Designing a minibinder against the G domain of HflX

How can a small helical protein cover a surface that mixes hydrophobic side chains with acidic groups and exposed backbone? Burying nonpolar surface is favorable, but polar groups that lose their water need new partners. The target posing this problem is the Hflx-type G domain of the GTPase HflX from Magnetococcus marinus.

Target sequence: FTVALVGYTNAGKSTLFNLLTRAGVLAEDKLFATLDPTMRAVDLPDGGRILLSDTVGFIRQLPHQLVAAFKATLEEVMSADMLLHVVDLSDPEWERYVESVNGVLQELEVQHTRTLTVYNKIDRLESRGILERELARGDTIGVSAQTGEGVEPLLSELRRAVGRAM

Starting binder, 66 residues: SDERLKKLGEHIKELMKKFKSGEISFEEFLEELSKLFEEYRDSPEAQEFLKNIRNVAKFYHYKRNQ

Backbone model:
């Protein structure tokens, strides 16, 4: 079962990747010791295993001359069983970035791949009202990769996703 | 600059096509990327783009060989 992290460069994708690999993985570095450092096996607390990939960063200011080449390479990565779309909810432009990523995913016809939206950096929010609104939509989780808040619910949702794929 | 980035995009599309078809190996693909990293070291946008391309190629390579 493969899970790919996607999101804009400063959304905290790599920090969340490292946190998840430490929170779930104790014994499995041996099995995947020869894998690239951006891929890790993660044992989930309640059972189940995922292969976690930190491979796709969306570039905020991608020059238009490079857009077609970038999109052409994304098709191979979007073959993951599940996507975690990491969003910096503390960024005032977060809605625009989410629309941009979703537009690219729709053009590539990967909208059928299950995507969980992970709102990161919730520790920086002045008010939790926006977070509560977004969480009410479903297929969303709020976390702070810096403090660890929300990681346990995220691991539980990943465990459910693995169970449904079996 | 516009012309430079356009040529980079076209070059990358061709390299990925050759890599996916097996015309060049993963090692050869990485060698070509290394040359492009050096050629475009003065362009932060090109550097970030090339890092993403390299990560995508690695994911493709490992997934296909698993």
């Amino acid at each position: 079962f493969t899970v790919a992290l996607v999101g804009y460069t400063n959304a905290g994708k790599s920090t969340l990747f490292n946190l998840l690999t430490r929170a779930g993985v104790l014994a499995e570095d041996k099995l995947f010791a020869t894998l690239d450092p951006t891929m890790r096996a993660v044992d989930l607390p309640d059972g189940g295993r995922i292969l976690l990939s930190d491979t796709v960063g969306f570039i905020r200011q991608l020059p238009h001359q490079l857009v077609a080449a970038f999109k052409a390479t994304l098709e191979e990565v979007m073959s993951a069983d599940m996507l975690l779309h990491v969003v910096d909810l503390s960024d005032p432009e977060w809605e625009r970035y989410v629309e941009s990523v979703n537009g690219v995913l729709q053009e590539l016809e990967v909208q059928h791949t299950r995507t969980l939206t992970v709102y990161n950096k919730i520790d920086r929010l002045e008010s939790r009202g926006i977070l509560e609104r977004e969480l009410a939509r479903g297929d969303t989780i709020g976390v702070s990769a810096q403090t660890g808040e929300g990681v346990e619910p995220l691991l539980s949702e990943l465990r459910r996703a693995v169970g449904r794929a079996m | 600059s516009d012309e430079r980035l356009k040529k980079l995009g076209e070059h990358i599309k061709e390299l990925m096509k050759k890599f996916k078809s097996g015309e060049i190996s993963f090692e050869e693909f990485l060698e070509e990327l290394s040359k492009l990293f050096e050629e475009y070291r003065d362009s932060p946008e090109a550097q970030e783009f090339l890092k993403n391309i390299r990560n995508v190629a690695k994911f493709y390579h490992y997934k296909r060989n698993q």

Every structure and outcome here comes from computation, with nothing measured at the bench. Mutations are always in the binder, and each candidate is compared with its parent, the best design so far.

1. Problem: What does L5Y+K20N+Q66I do? Solution: Predicted binding is reduced, so the parent stays. In its helix 1, Leu5 touches target Pro63 and Gln65, and Lys20 forms a salt bridge with target Glu76; its terminal Gln66 has no stable partner. Losing the charge pair may hurt, but the candidate cannot be placed reliably.

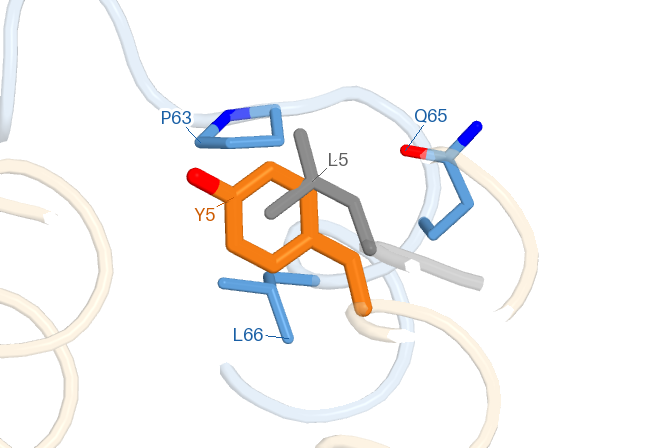
L5Y near target Pro63, Gln65 and Leu66, with the old side chain gray, the new one orange and target residues blue. In every panel, a dashed line is a polar contact in that particular model; the text counts only contacts that most of the models share.

2. Problem: How does H11K+K13L+F37R+V56I fare? Solution: It reduces predicted binding and is dropped. Of these positions, only the parent's Lys13 (helix 1) and Val56 (helix 3) steadily touch the target, at Ala69 and at Thr73 and Val77, respectively. Without a trustworthy modelled complex, the cause remains open.

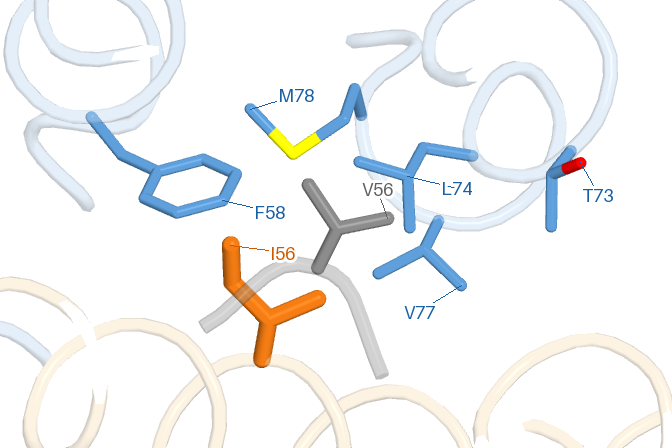
V56I near target Thr73 and Val77.

3. Problem: What happens with L5Y alone? Solution: Predicted binding is improved, and Tyr5 is carried forward. Its larger ring keeps target Pro63 and Gln65 and adds Leu66, probably covering more nonpolar surface. This points to the accompanying mutations as the trouble in candidate 1.

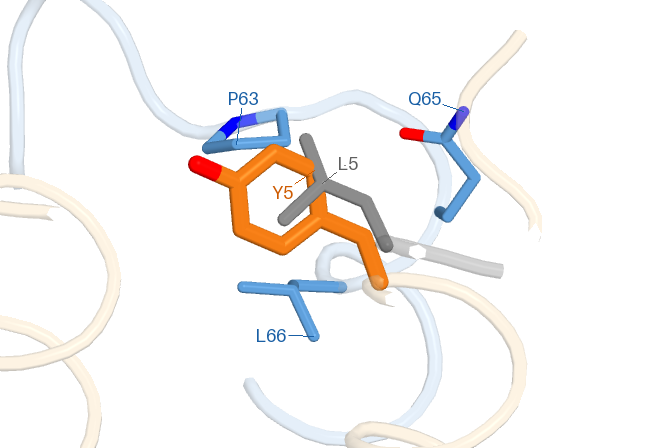
L5Y beside target Pro63, Gln65 and Leu66.

4. Problem: What follows from E48D in helix 3? Solution: Predicted binding is essentially unchanged, and Glu48 stays. The shorter acid leaves target Ile59 and only grazes Gln61, suggesting that the original contact is dispensable.

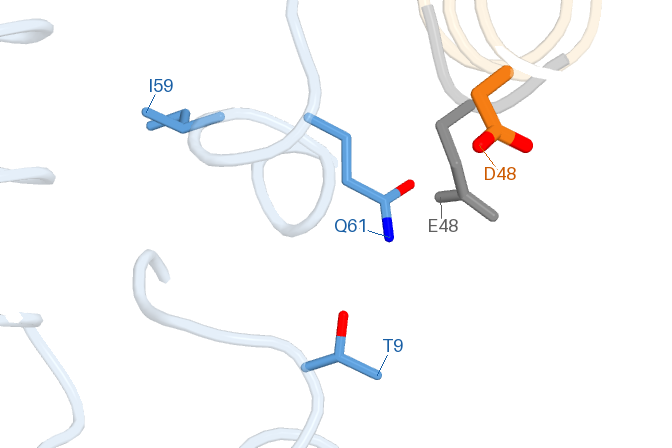
E48D with target Thr9, Ile59 and Gln61.

5. Problem: What is the effect of K13F in helix 1? Solution: With predicted binding reduced, the parent stands. Lys13 lies against target Ala68 and Ala69, whereas Phe13 meets Ala72 instead. A rigid ring may fit this patch less well than a flexible aliphatic chain.

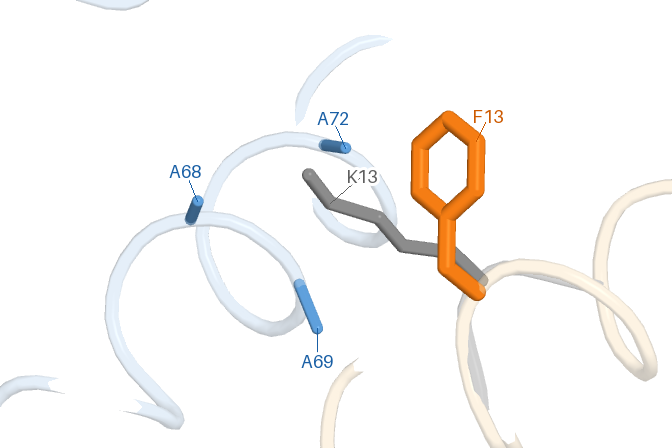
K13F with target Ala68, Ala69 and Ala72.

6. Problem: How does S1T+N52V+Y60R compare? Solution: Predicted binding is reduced, and none is kept. In helix 3, valine cannot make Asn52's hydrogen bond to the backbone of target Gly57. Arg60 gains a salt bridge to target Glu76, but binder Lys20 loses its own. Either change could be costly; position 1 has no steady contact before or after.

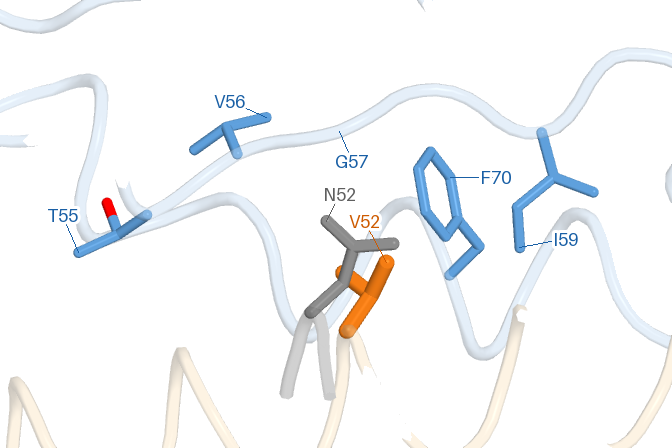
N52V near target Gly57 and Phe70.

7. Problem: What comes of Y5D+I12V+V56G+Y60M? Solution: Predicted binding is greatly reduced, and the set is discarded. No dependable complex emerges. Putting a charge where Tyr5 covers target Pro63 and Leu66 is a plausible cause, though the mutations cannot be separated.

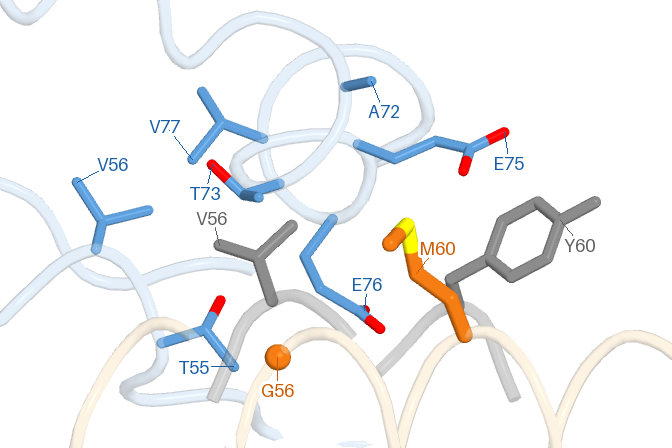
V56G+Y60M near target Thr73, Glu76 and Val77.

8. Problem: What does K20Y do in helix 1? Solution: It reduces predicted binding, so Lys20 remains. Tyrosine still touches target Glu76 and hydrogen bonds to the backbone of Thr73, but the salt bridge disappears and the binder shifts. As candidate 1 also suggests, positive charge seems useful here.

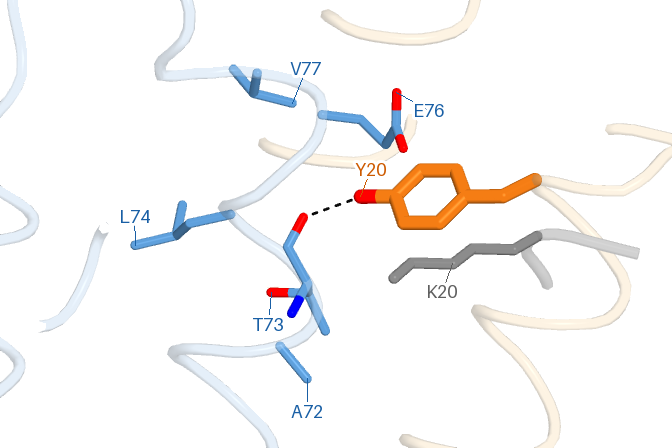
K20Y beside target Thr73 and Glu76.

9. Problem: How does helix 1 respond to D2E+G9N? Solution: Predicted binding is reduced, and the parent is retained. Both original residues only brush the target. Glu2 now rests on target Gln65, while Asn9 contacts target Gln65 and Leu66 and hydrogen bonds to the backbone of Ala69. Binder Lys6, Lys13 and Tyr62 lose contacts, but this exchange does not clearly explain the result.

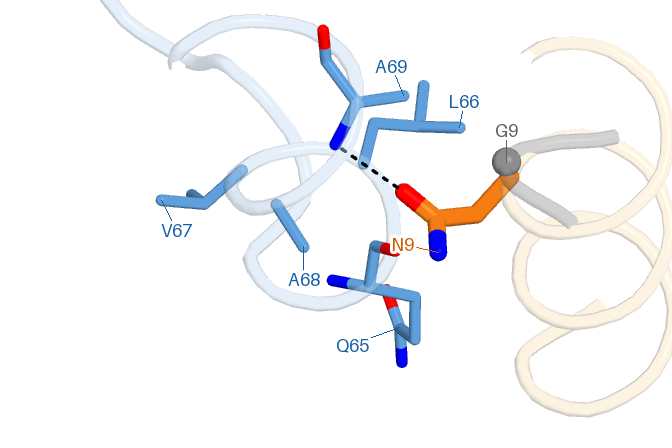
G9N near target Gln65, Leu66 and Ala69.

10. Problem: What results from M16Q+L30E+V56G+Y60F? Solution: Predicted binding is improved, making this the new parent. In helix 1, Met16 hardly reaches target Thr73, whereas Gln16 hydrogen bonds to it and to the backbone of Ala69. In helix 3, Gly56 gives up most of valine's packing, and Phe60 keeps tyrosine's contact with target Glu76. Glu30, in helix 2, has no steady target partner. The hydrogen bonds are a plausible benefit, but no mutation is isolated.

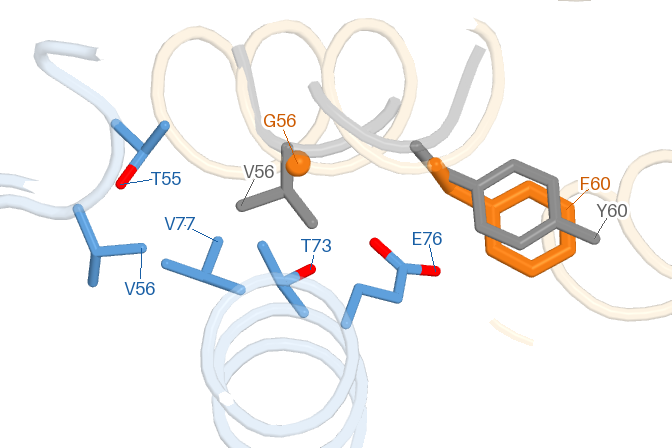
V56G+Y60F with target Thr73, Glu76 and Val77.

11. Problem: What does G9N+E45I do to this parent? Solution: It improves predicted binding, and both are kept. Where glycine offers little, Asn9 hydrogen bonds to the target backbone at Gln65 and Ala69. In helix 3, Ile45 replaces an acid against target Pro63, probably suiting its nonpolar ring. The contrast with candidate 9 could reflect either the companion mutation or the changed parent.

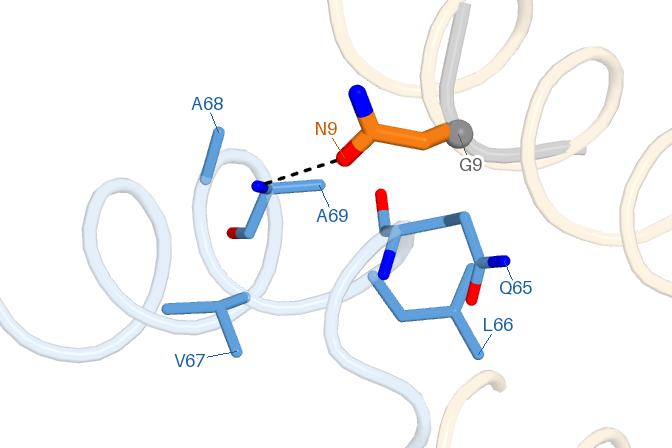
G9N beside target Gln65, Leu66 and Ala69.

12. Problem: What about D2E+K13L+K17R, all in helix 1? Solution: Predicted binding is slightly improved, and the set joins the parent. Leu13 spans target Ala68 and Ala69, where Lys13 reaches only Ala69. Glu2 trades aspartate's hydrogen bond to target Gln65 for packing, and position 17 still has no stable contact. Leucine may suit the alanines better than phenylalanine does, though its share is uncertain.

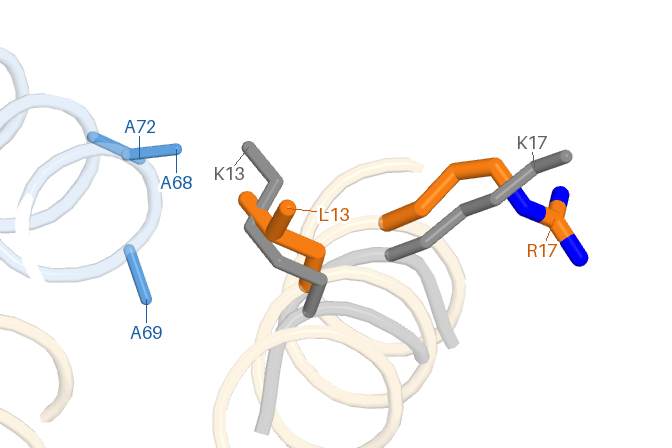
K13L+K17R with target Ala68, Ala69 and Ala72.

13. Problem: How does G56K+K58H+F59M in helix 3 fare? Solution: Predicted binding is sharply reduced, leaving the parent in place. Lys56 gains a salt bridge to target Glu76, but His58 loses the one to target Asp36. Met59 leaves the target patch that Phe59 covers (Thr2, Ser53, Thr55, Val77 and Ala80) for Ala33 and Thr38. The binder shifts, perhaps through crowding at position 56 or loss of the ring.

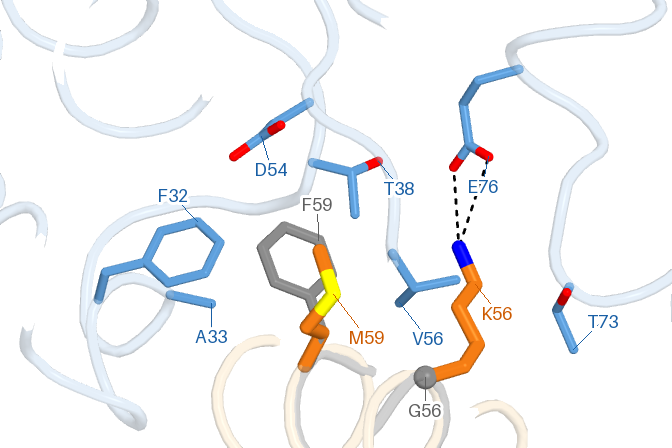
G56K+F59M near target Ala33, Thr38 and Glu76, with the old binder overlaid on the new pose.

14. Problem: What does E48V+F49M+Y62F do in the same helix? Solution: It greatly reduces predicted binding and is dropped. The parent's Glu48 touches target Thr9 and Ile59, its Phe49 covers target Leu66, Ala69 and Phe70, and its Tyr62 meets target Phe32, Met39 and Leu51. Losing Phe49's ring may matter, but no reliable placement is available to check.

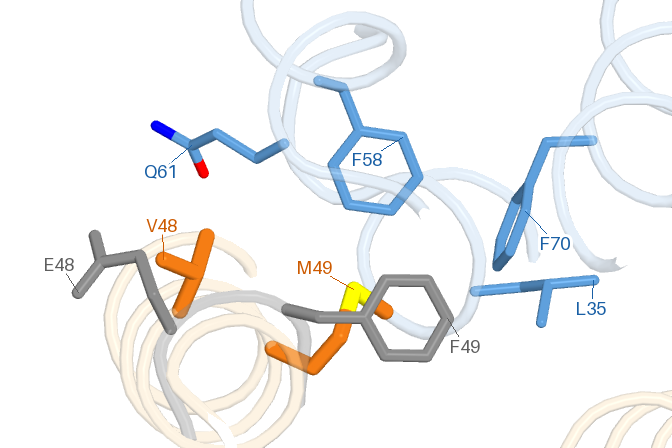
E48V+F49M near target Gln61 and Phe70, with the old binder overlaid on the new pose.

15. Problem: What is the effect of H61D in helix 3? Solution: Predicted binding is slightly improved, and Asp61 is kept. Neither side chain steadily touches the target, so the effect is probably indirect: binder Arg54 gains a salt bridge to target Asp36, and binder Lys58 settles against the same residue.

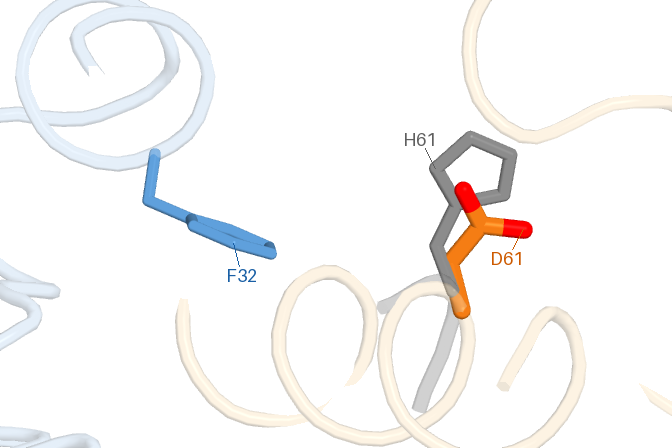
H61D with target Phe32.

Candidate 15 is the best design overall, with a confidently modelled interface and predicted binding greatly improved over the start.

Final sequence: SEERYKKLNEHILELQRKFKSGEISFEEFEEELSKLFEEYRDSPIAQEFLKNIRNGAKFFDYKRNQ

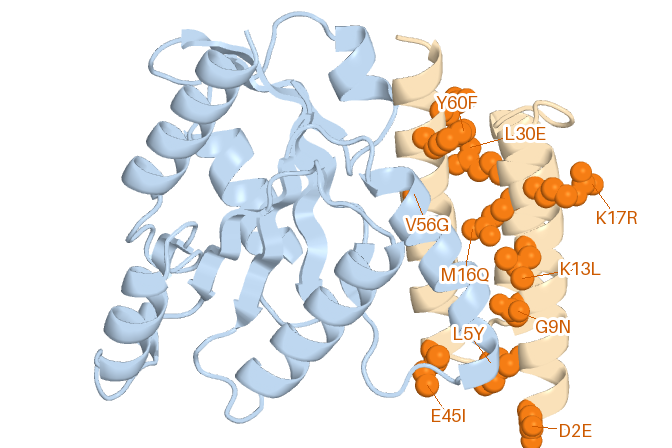
The final complex, with the target pale blue, the binder pale orange and side chains that differ from the start as orange spheres.

The predictions favor an interface carried by helices 1 and 3, though several preferences rest on grouped mutations. In helix 1, they favor aromatic Tyr5 over target Pro63 and Leu66, amides at 9 and 16 for hydrogen bonds to the target backbone and Thr73, aliphatic Leu13 on the target's alanines, and positive Lys20 opposite target Glu76.

In helix 3, they favor nonpolar Ile45, rings at 49, 59, 60 and 62, Asn52 for the backbone of target Gly57, and basic residues at 54 and 58 near target Asp36, with glycine tolerated at 56. They argue against phenylalanine at 13 and tyrosine at 20 and, less certainly, against an acid at 5, valine at 52, lysine at 56 or methionine at 49 or 59.